# Designing a minibinder against CheW

The surface this binder covers on the chemotaxis protein CheW combines hydrophobic strands, loops with exposed backbone, and a helical stretch near the C-terminus. The 73-residue minibinder lies across it mainly through helices 3 and 4. All structures and binding effects described here are computed, and none has been measured.

Target sequence: MSAVADFDTPFALLSRLDRLCRERAAGLPTSEQVREDWTGVEFRLHGIDLLAAMSEVAEIIAVPALTRIPGVKPWVLGMGNMRGMLLPVIDLERFIFGERIAGSGYRRMLVVRMGDALCGLLVQEVHGMRHYWVDEKVAELPEGIDGRLEPYLEHAFEREHRRVPVFSVEKLLESEAFMDVAT

Starting binder sequence: SEAVRREAERILEEAKATGDVERAVERLVRLIEENQPDALAVLELIKAQGGPLGDRILHDTFMLLPKRMFGSN

This is the structural model for those sequences.
């Protein structure tokens, strides 16, 4: 017999619900549960829309004037100055894919936290801040993700049948190839 | 700052005279750390005035930045 038909008496229903709450570690869901918010920056890289967590992004700025460094990989663009601090600037698209896909864009960079220091990641475009609920997180990445990008992705957020992967600065920093800047 | 620029020039002159790139890098890193608003100007001076020796100093200075970003060594 379905549980709905079993409780024509309000007391019996309340007693049953109270008992179920006591028997479960998490308790009965209520309207008082707070959905956790997630905030990030949406950007484009190699024609792919991605998110970066706000906790990993210090700032979004235009590419500054750069001092080129000799003897480093081509994806190391050089050193910039951000409010009196040296800032290494990386062509993220060239690092991951070997070349840029578009002939224009590449004017904004994500300044990301790397321990106590900062690094500028030049990207194709920056679209802006985005808000998701944590329960909109999905483990599966969109179909057809390029294998060169996949090592740097954690999960995705899905809303209205649009799935946007999350790019991890932490995974980028763990990459031996990223740390191998000398030629 | 003119004082910082002069110190950068002295670092480069000593390196040209001695060939001691490692010492030049050490002094340059310290100068930059103590005078961060002038850091890019110092690097541009080394690039502009240093020739091949300046290129090596600039390269080796840059190679220290990832280690500092991720802690010691």
């Amino acid at each position: 017999m379905s549980a709905v038909a079993d409780f024509d008496t309000p007391f019996a229903l309340l007693s049953r619900l109270d008992r179920l709450c006591r028997e479960r570690a998490a308790g009965l869901p209520t309207s008082e549960q707070v959905r956790e918010d997630w905030t990030g920056v949406e950007f484009r890289l190699h024609g792919i829309d991605l998110l970066a967590a706000m906790s990993e992004v210090a700032e979004i700025i235009a590419v500054p004037a750069l001092t080129r460094i000799p003897g480093v990989k081509p994806w190391v663009l050089g050193m910039g100055n951000m409010r009196g601090m040296l800032l290494p600037v990386i062509d993220l698209e060239r690092f991951i894919f070997g070349e840029r896909i578009a002939g224009s864009g590449y004017r904004r960079m994500l300044v990301v936290r790397m321990g106590d220091a900062l690094c500028g990641l030049l990207v194709q475009e920056v679209h802006g801040m985005r808000h998701y609920w944590v329960d909109e997180k999905v483990a599966e990445l969109p179909e057809g993700i390029d294998g060169r990008l996949e090592p740097y992705l954690e999960h995705a957020f899905e809303r209205e049948h649009r799935r946007v992967p999350v790019f991890s600065v932490e995974k980028l920093l763990e990459s031996e190839a990223f740390m191998d800047v000398a030629t | 700052s003119e004082a910082v620029r002069r110190e950068a020039e002295r670092i480069l002159e000593e390196a040209k005279a001695t060939g001691d790139v490692e010492r030049a890098v050490e002094r340059l890193v310290r100068l930059i750390e103590e005078n961060q608003p002038d850091a890019l100007a110092v690097l541009e001076l080394i690039k502009a005035q240093g020739g091949p020796l300046g290129d090596r100093i600039l390269h080796d200075t840059f190679m220290l930045l990832p280690k500092r970003m991720f802690g010691s060594n």

Each variant is made from the current lead, the best design so far.

1. Problem: Binder P37 grazes target N81 and G84, and L40, also in helix 3, rests against target G80 and N81. Should P37A with L40Q bind worse than the starting design? Solution: No, it is predicted to bind far better and becomes the current lead. A37 only brushes target G84, but Q40 hydrogen-bonds to target T67 and the backbone of A65 and M79. An amide probably suits these polar groups better than leucine does, although the two mutations are not tested separately.

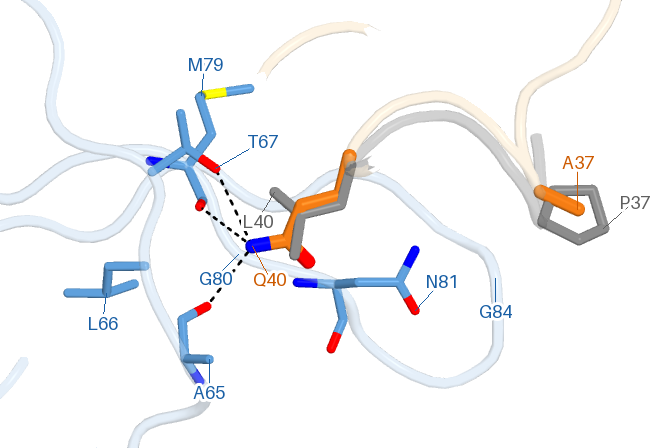
L40Q and P37A near target A65, T67, M79 and G84, with old side chains gray, new ones orange and target residues blue. Here and below, any dashes link polar atoms that lie close in one sampled model; the text follows the consensus of the predictions, so the two can differ.

2. Problem: Binder V42 in helix 3 has no lasting target contact, while H59 in helix 4 lies against target P70 and G71 and hydrogen-bonds to the P70 backbone. Would V42I with H59R bind better or worse? Solution: Far worse, by prediction. No reliable bound arrangement emerges. The long arginine may fit this loop poorly, but V42I could also contribute.

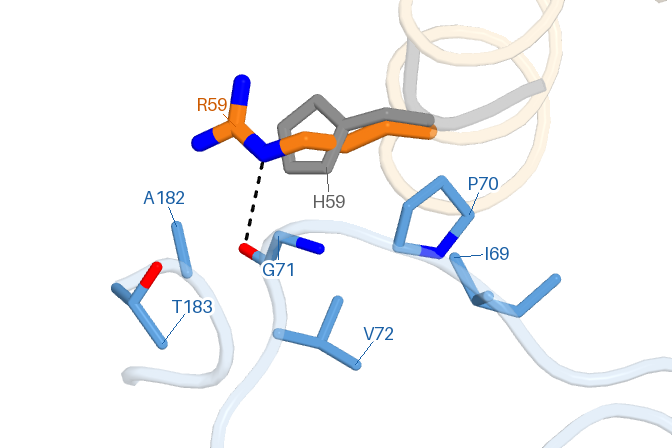
H59R beside target P70, G71 and A182.

3. Problem: Binder Q36 in helix 3 only skims target N81, G84 and L86. What is Q36H likely to do to binding? Solution: It is predicted to diminish it greatly. The binder cannot be placed with confidence, and such light contacts do not explain so large a loss.

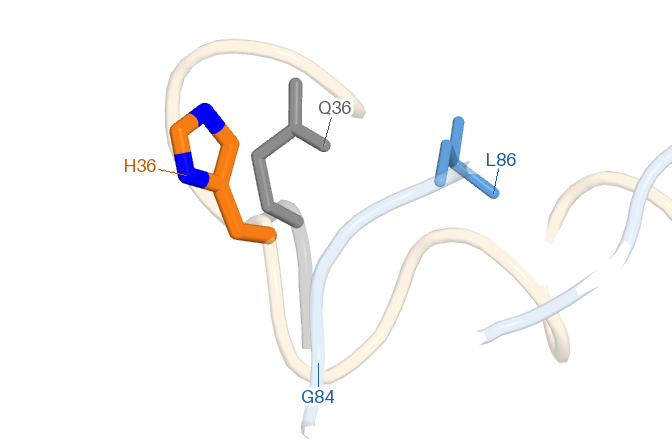
Q36H beside target G84 and L86.

4. Problem: Binder K47 in helix 3 brushes target T67 and R68, and F70 in helix 4 nestles among target P88, M114, M179 and V181. Does K47E with F70V send binding up, down, or leave it flat? Solution: Predicted binding goes sharply down. The complex has no dependable structure. Valine is probably too small to fill the ring's hydrophobic pocket, though the charge reversal may share the blame.

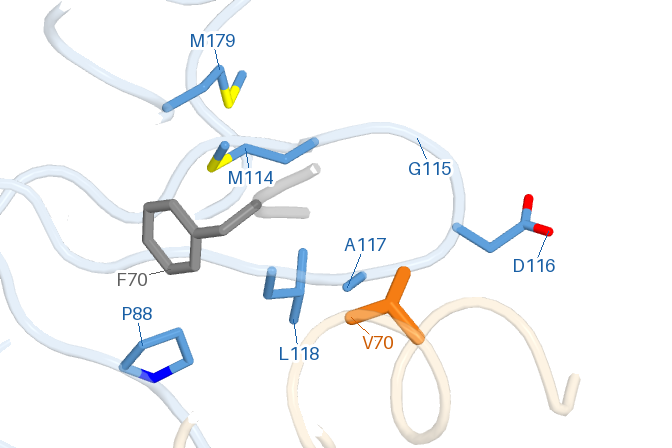
F70V, laid onto the earlier design's pose, among target P88, M114 and M179.

5. Problem: Binder M63 in helix 4 leans on target V181 and A182. Is it true that M63E binds more poorly than the current lead? Solution: Yes, far more poorly in the prediction. No convincing complex forms, plausibly because a charged carboxylate is costly to bury against these nonpolar residues.

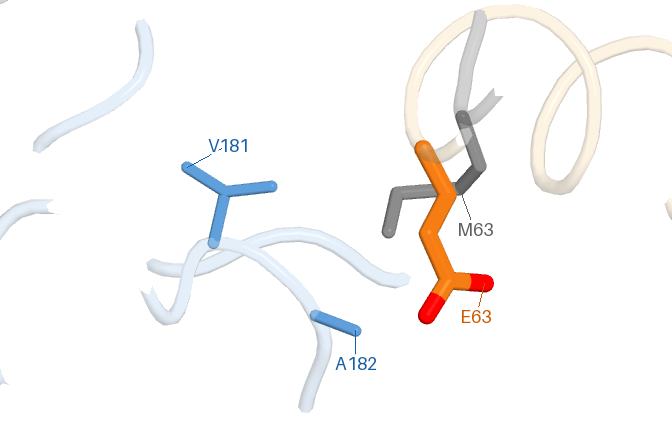
M63E beside target V181 and A182.

6. Problem: Binder Q40 hydrogen-bonds to target A65, T67 and M79, and D55 in helix 4 rests on target P70. Should Q40L with D55E bind worse than the current lead? Solution: Yes, it is expected to bind far worse. Its position on the target is uncertain. A leucine side chain cannot make glutamine's hydrogen bonds, which is a likely cause, but the longer acid at binder position 55 may matter too.

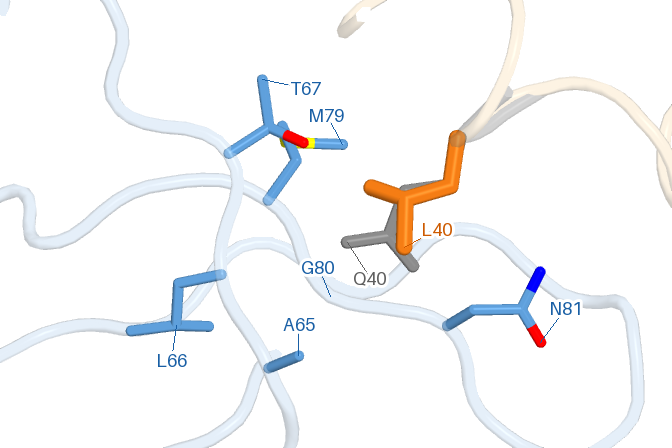
Q40L near target A65, T67, M79 and G80.

7. Problem: Binder L45 in helix 3 makes no consistent target contact, whereas Q40 bonds to target A65, T67 and M79. Would Q40L with L45I bind better or worse? Solution: Far worse, as modelled. L40 sits against target G80 and N81 without the hydrogen bonds, and I45 stays off the interface. Since binder A37 is retained, this suggests that Q40 matters to the first variant's gain, although an indirect effect of L45I remains possible.

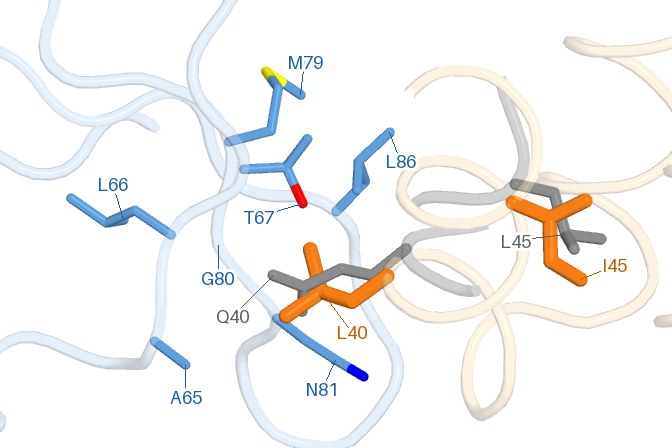
Q40L and L45I, with target T67, M79, G80 and N81.

8. Problem: In helix 4, binder D55 meets target P70, and binder R68 just reaches target D116. What is D55T with R68E likely to do? Solution: It is likely to diminish binding greatly, according to the prediction. There is no trustworthy complex to inspect. Glutamate might repel target D116, or the branched threonine might disturb the helix.

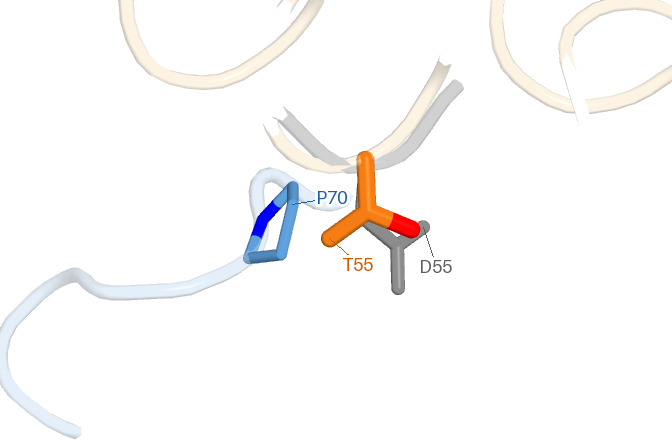
D55T, laid onto the earlier design's pose, beside target P70.

9. Problem: Binder E44 in helix 3 lies against target T67 and hydrogen-bonds to it. Up, down, or flat: how does E44S affect binding? Solution: Far down, as computed. The binder finds no well-defined placement. Serine can form hydrogen bonds, but it is probably too short to reach this partner.

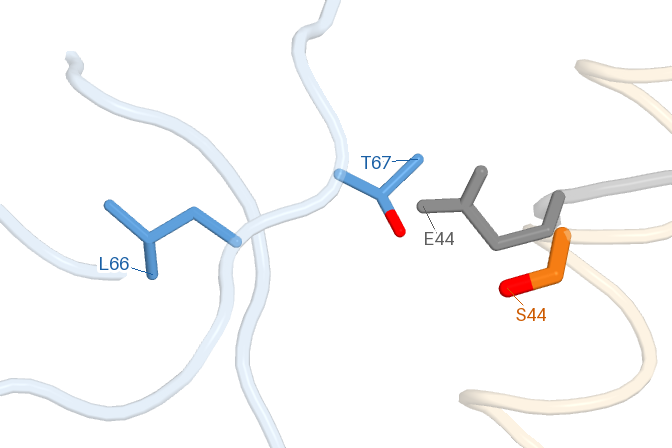
E44S beside target L66 and T67.

10. Problem: Q36N shortens the binder side chain that skims target N81, G84 and L86, while keeping its amide. Is it true that this variant binds more poorly? Solution: Yes, predicted binding is far weaker. N36 only grazes target G84, and binder M63 loses touch with target A182. Together with Q36H, this hints that glutamine's reach and flexibility matter, and that polarity alone is insufficient.

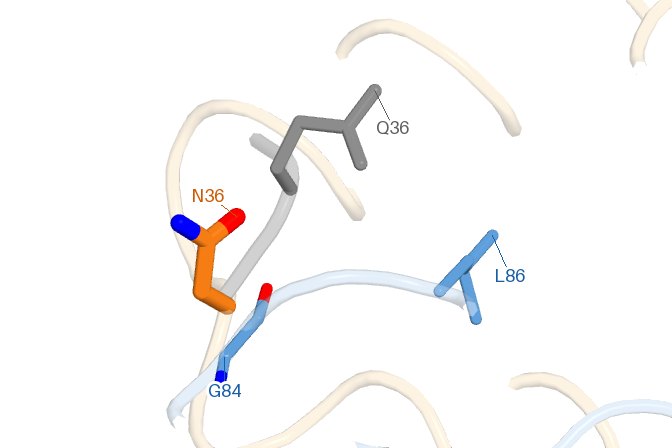
Q36N beside target G84 and L86.

11. Problem: Binder R23 in helix 2 has no lasting target contact, and A39 in helix 3 sits against target L86. Should R23K with A39G bind worse than the current lead? Solution: No, it is predicted to bind far better, and both mutations are carried forward. K23 remains off the interface, and G39 scarcely reaches target L86. These contacts do not explain the gain. Removing a methyl group might let helix 3 settle closer, but neither mutation is tested alone.

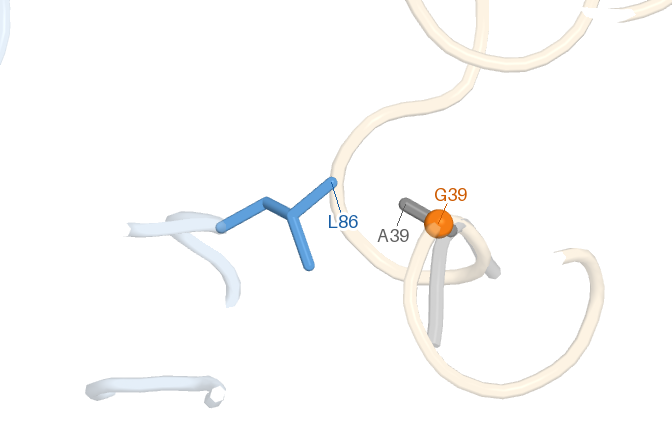
A39G beside target L86.

12. Problem: Binder P66 in helix 4 makes no consistent contact with the target. Would P66Y bind better or worse? Solution: Far better, by prediction, and it becomes the current lead. Y66 fits against target P88, F178, M179 and V181 and hydrogen-bonds to the F178 backbone. Binder F62 also gains contact with target V181, and binder F70 with target A117 and L118. The ring probably fills vacant hydrophobic space, and removing proline may make the helix more regular.

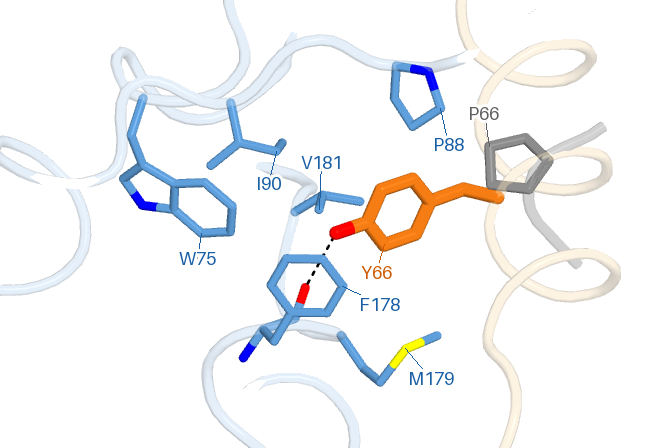
P66Y among target P88, F178, M179 and V181.

13. Problem: In the current lead, binder Q36 hydrogen-bonds to the backbone of target L86, and binder Q40 to target T67 and the backbone of A65, M79 and N81. What is Q36P with Q40L likely to do? Solution: It is expected to diminish binding. P36 meets target G84, M85 and L86, while L40 meets target M79, G80, N81 and L86. Binder I32, K47 and L65 gain contacts, but binder A37 loses its backbone bond to target G84, and binder L43 leaves target T67 and M79. The added contacts apparently do not repay these losses and the missing glutamine bonds.

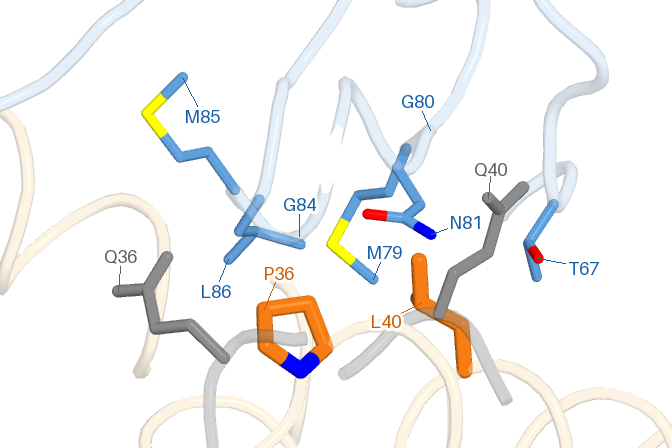
Q40L and Q36P near target M79, N81, G84 and L86.

14. Problem: Binder A37 shares a backbone hydrogen bond with target G84, and F62 in helix 4 sits among target I69, V72, V76, M79 and V181. Is binding up, down, or flat for A37L with F62I? Solution: Far down in the prediction. L37 touches target G84 without that bond, and I62 reaches only target I69 and M79. Binder Q36 gains contact with target M85 but loses its bond to target L86, and binder L43 and L58 lose some packing. An underfilled pocket and a displaced helix 3 are both plausible causes.

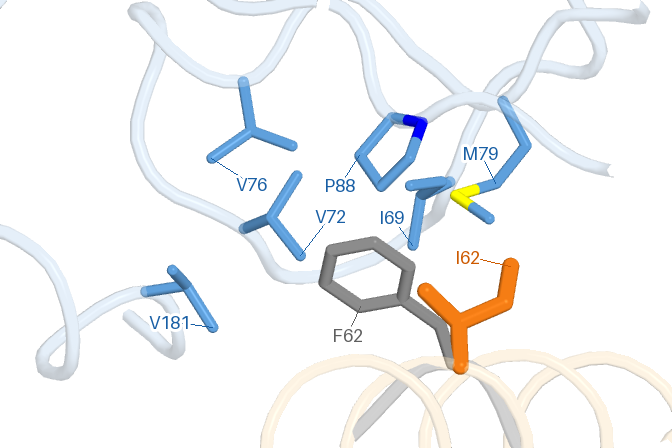
F62I among target I69, V72, V76, M79 and V181.

15. Problem: Binder K47 lightly contacts target T67 and R68. Is it true that K47D binds more poorly than the current lead? Solution: No, predicted binding is comparable, and the lead stays unchanged. D47 makes no lasting target contact, so this position seems peripheral. Its tolerance of an acid points toward F70V as the trouble in variant 4, though both the acid and the lead differ.

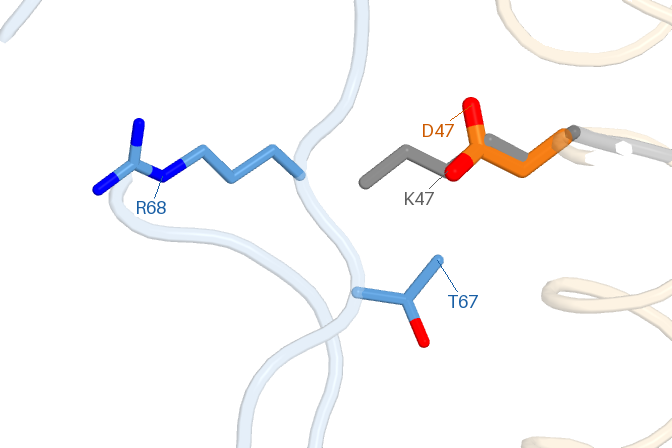
K47D beside target T67 and R68.

16. Problem: Binder Y66 lies against target P88, F178, M179 and V181 and bonds to the F178 backbone. Should Y66F, which removes its hydroxyl, bind worse? Solution: No, it is predicted to bind about the same, and Y66 is kept. F66 still meets target F178, M179 and V181, without the hydrogen bond or the P88 contact. The benefit at this position therefore probably comes from the ring, the removal of proline, or both.

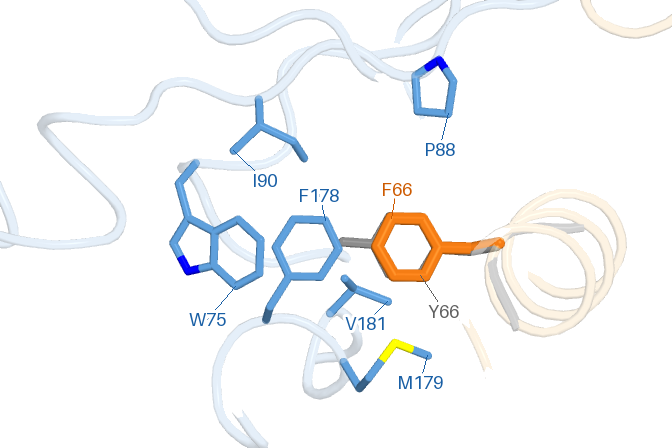
Y66F among target P88, F178, M179 and V181.

The best design is variant 12, which carries R23K, P37A, A39G, L40Q and P66Y. It is predicted to bind far better than the start, with a confidently modelled interface.

Final binder sequence: SEAVRREAERILEEAKATGDVEKAVERLVRLIEENQADGQAVLELIKAQGGPLGDRILHDTFMLLYKRMFGSN

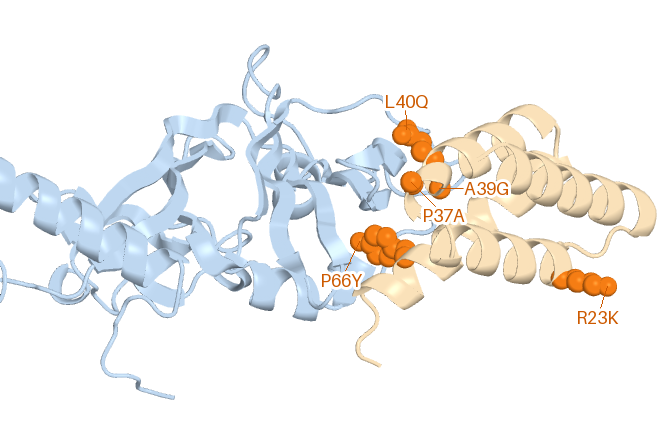
The whole final complex, with the target pale blue, the binder pale orange and side chains that differ from the start as orange spheres.

On binder helix 3, the predictions favor polar side chains with enough reach: Q40 for target T67 and the nearby backbone, E44 for target T67, and Q36 for the backbone of target L86. Binder L43 adds hydrophobic packing. Small residues at binder positions 37 and 39 accompany predicted gains, though neither is tested alone.

On helix 4, the predictions favor large hydrophobic side chains: tyrosine or phenylalanine at 66 against target F178 and M179, and M63 against target V181 and A182. Paired mutations also support keeping binder F62 and F70 in their pockets, and binder D55 and H59 beside target P70. The predictions argue against placing an acid at binder position 63, shrinking the aromatic rings, shortening Q36 or E44, and trading the hydrogen bonds of Q40 for nonpolar contact.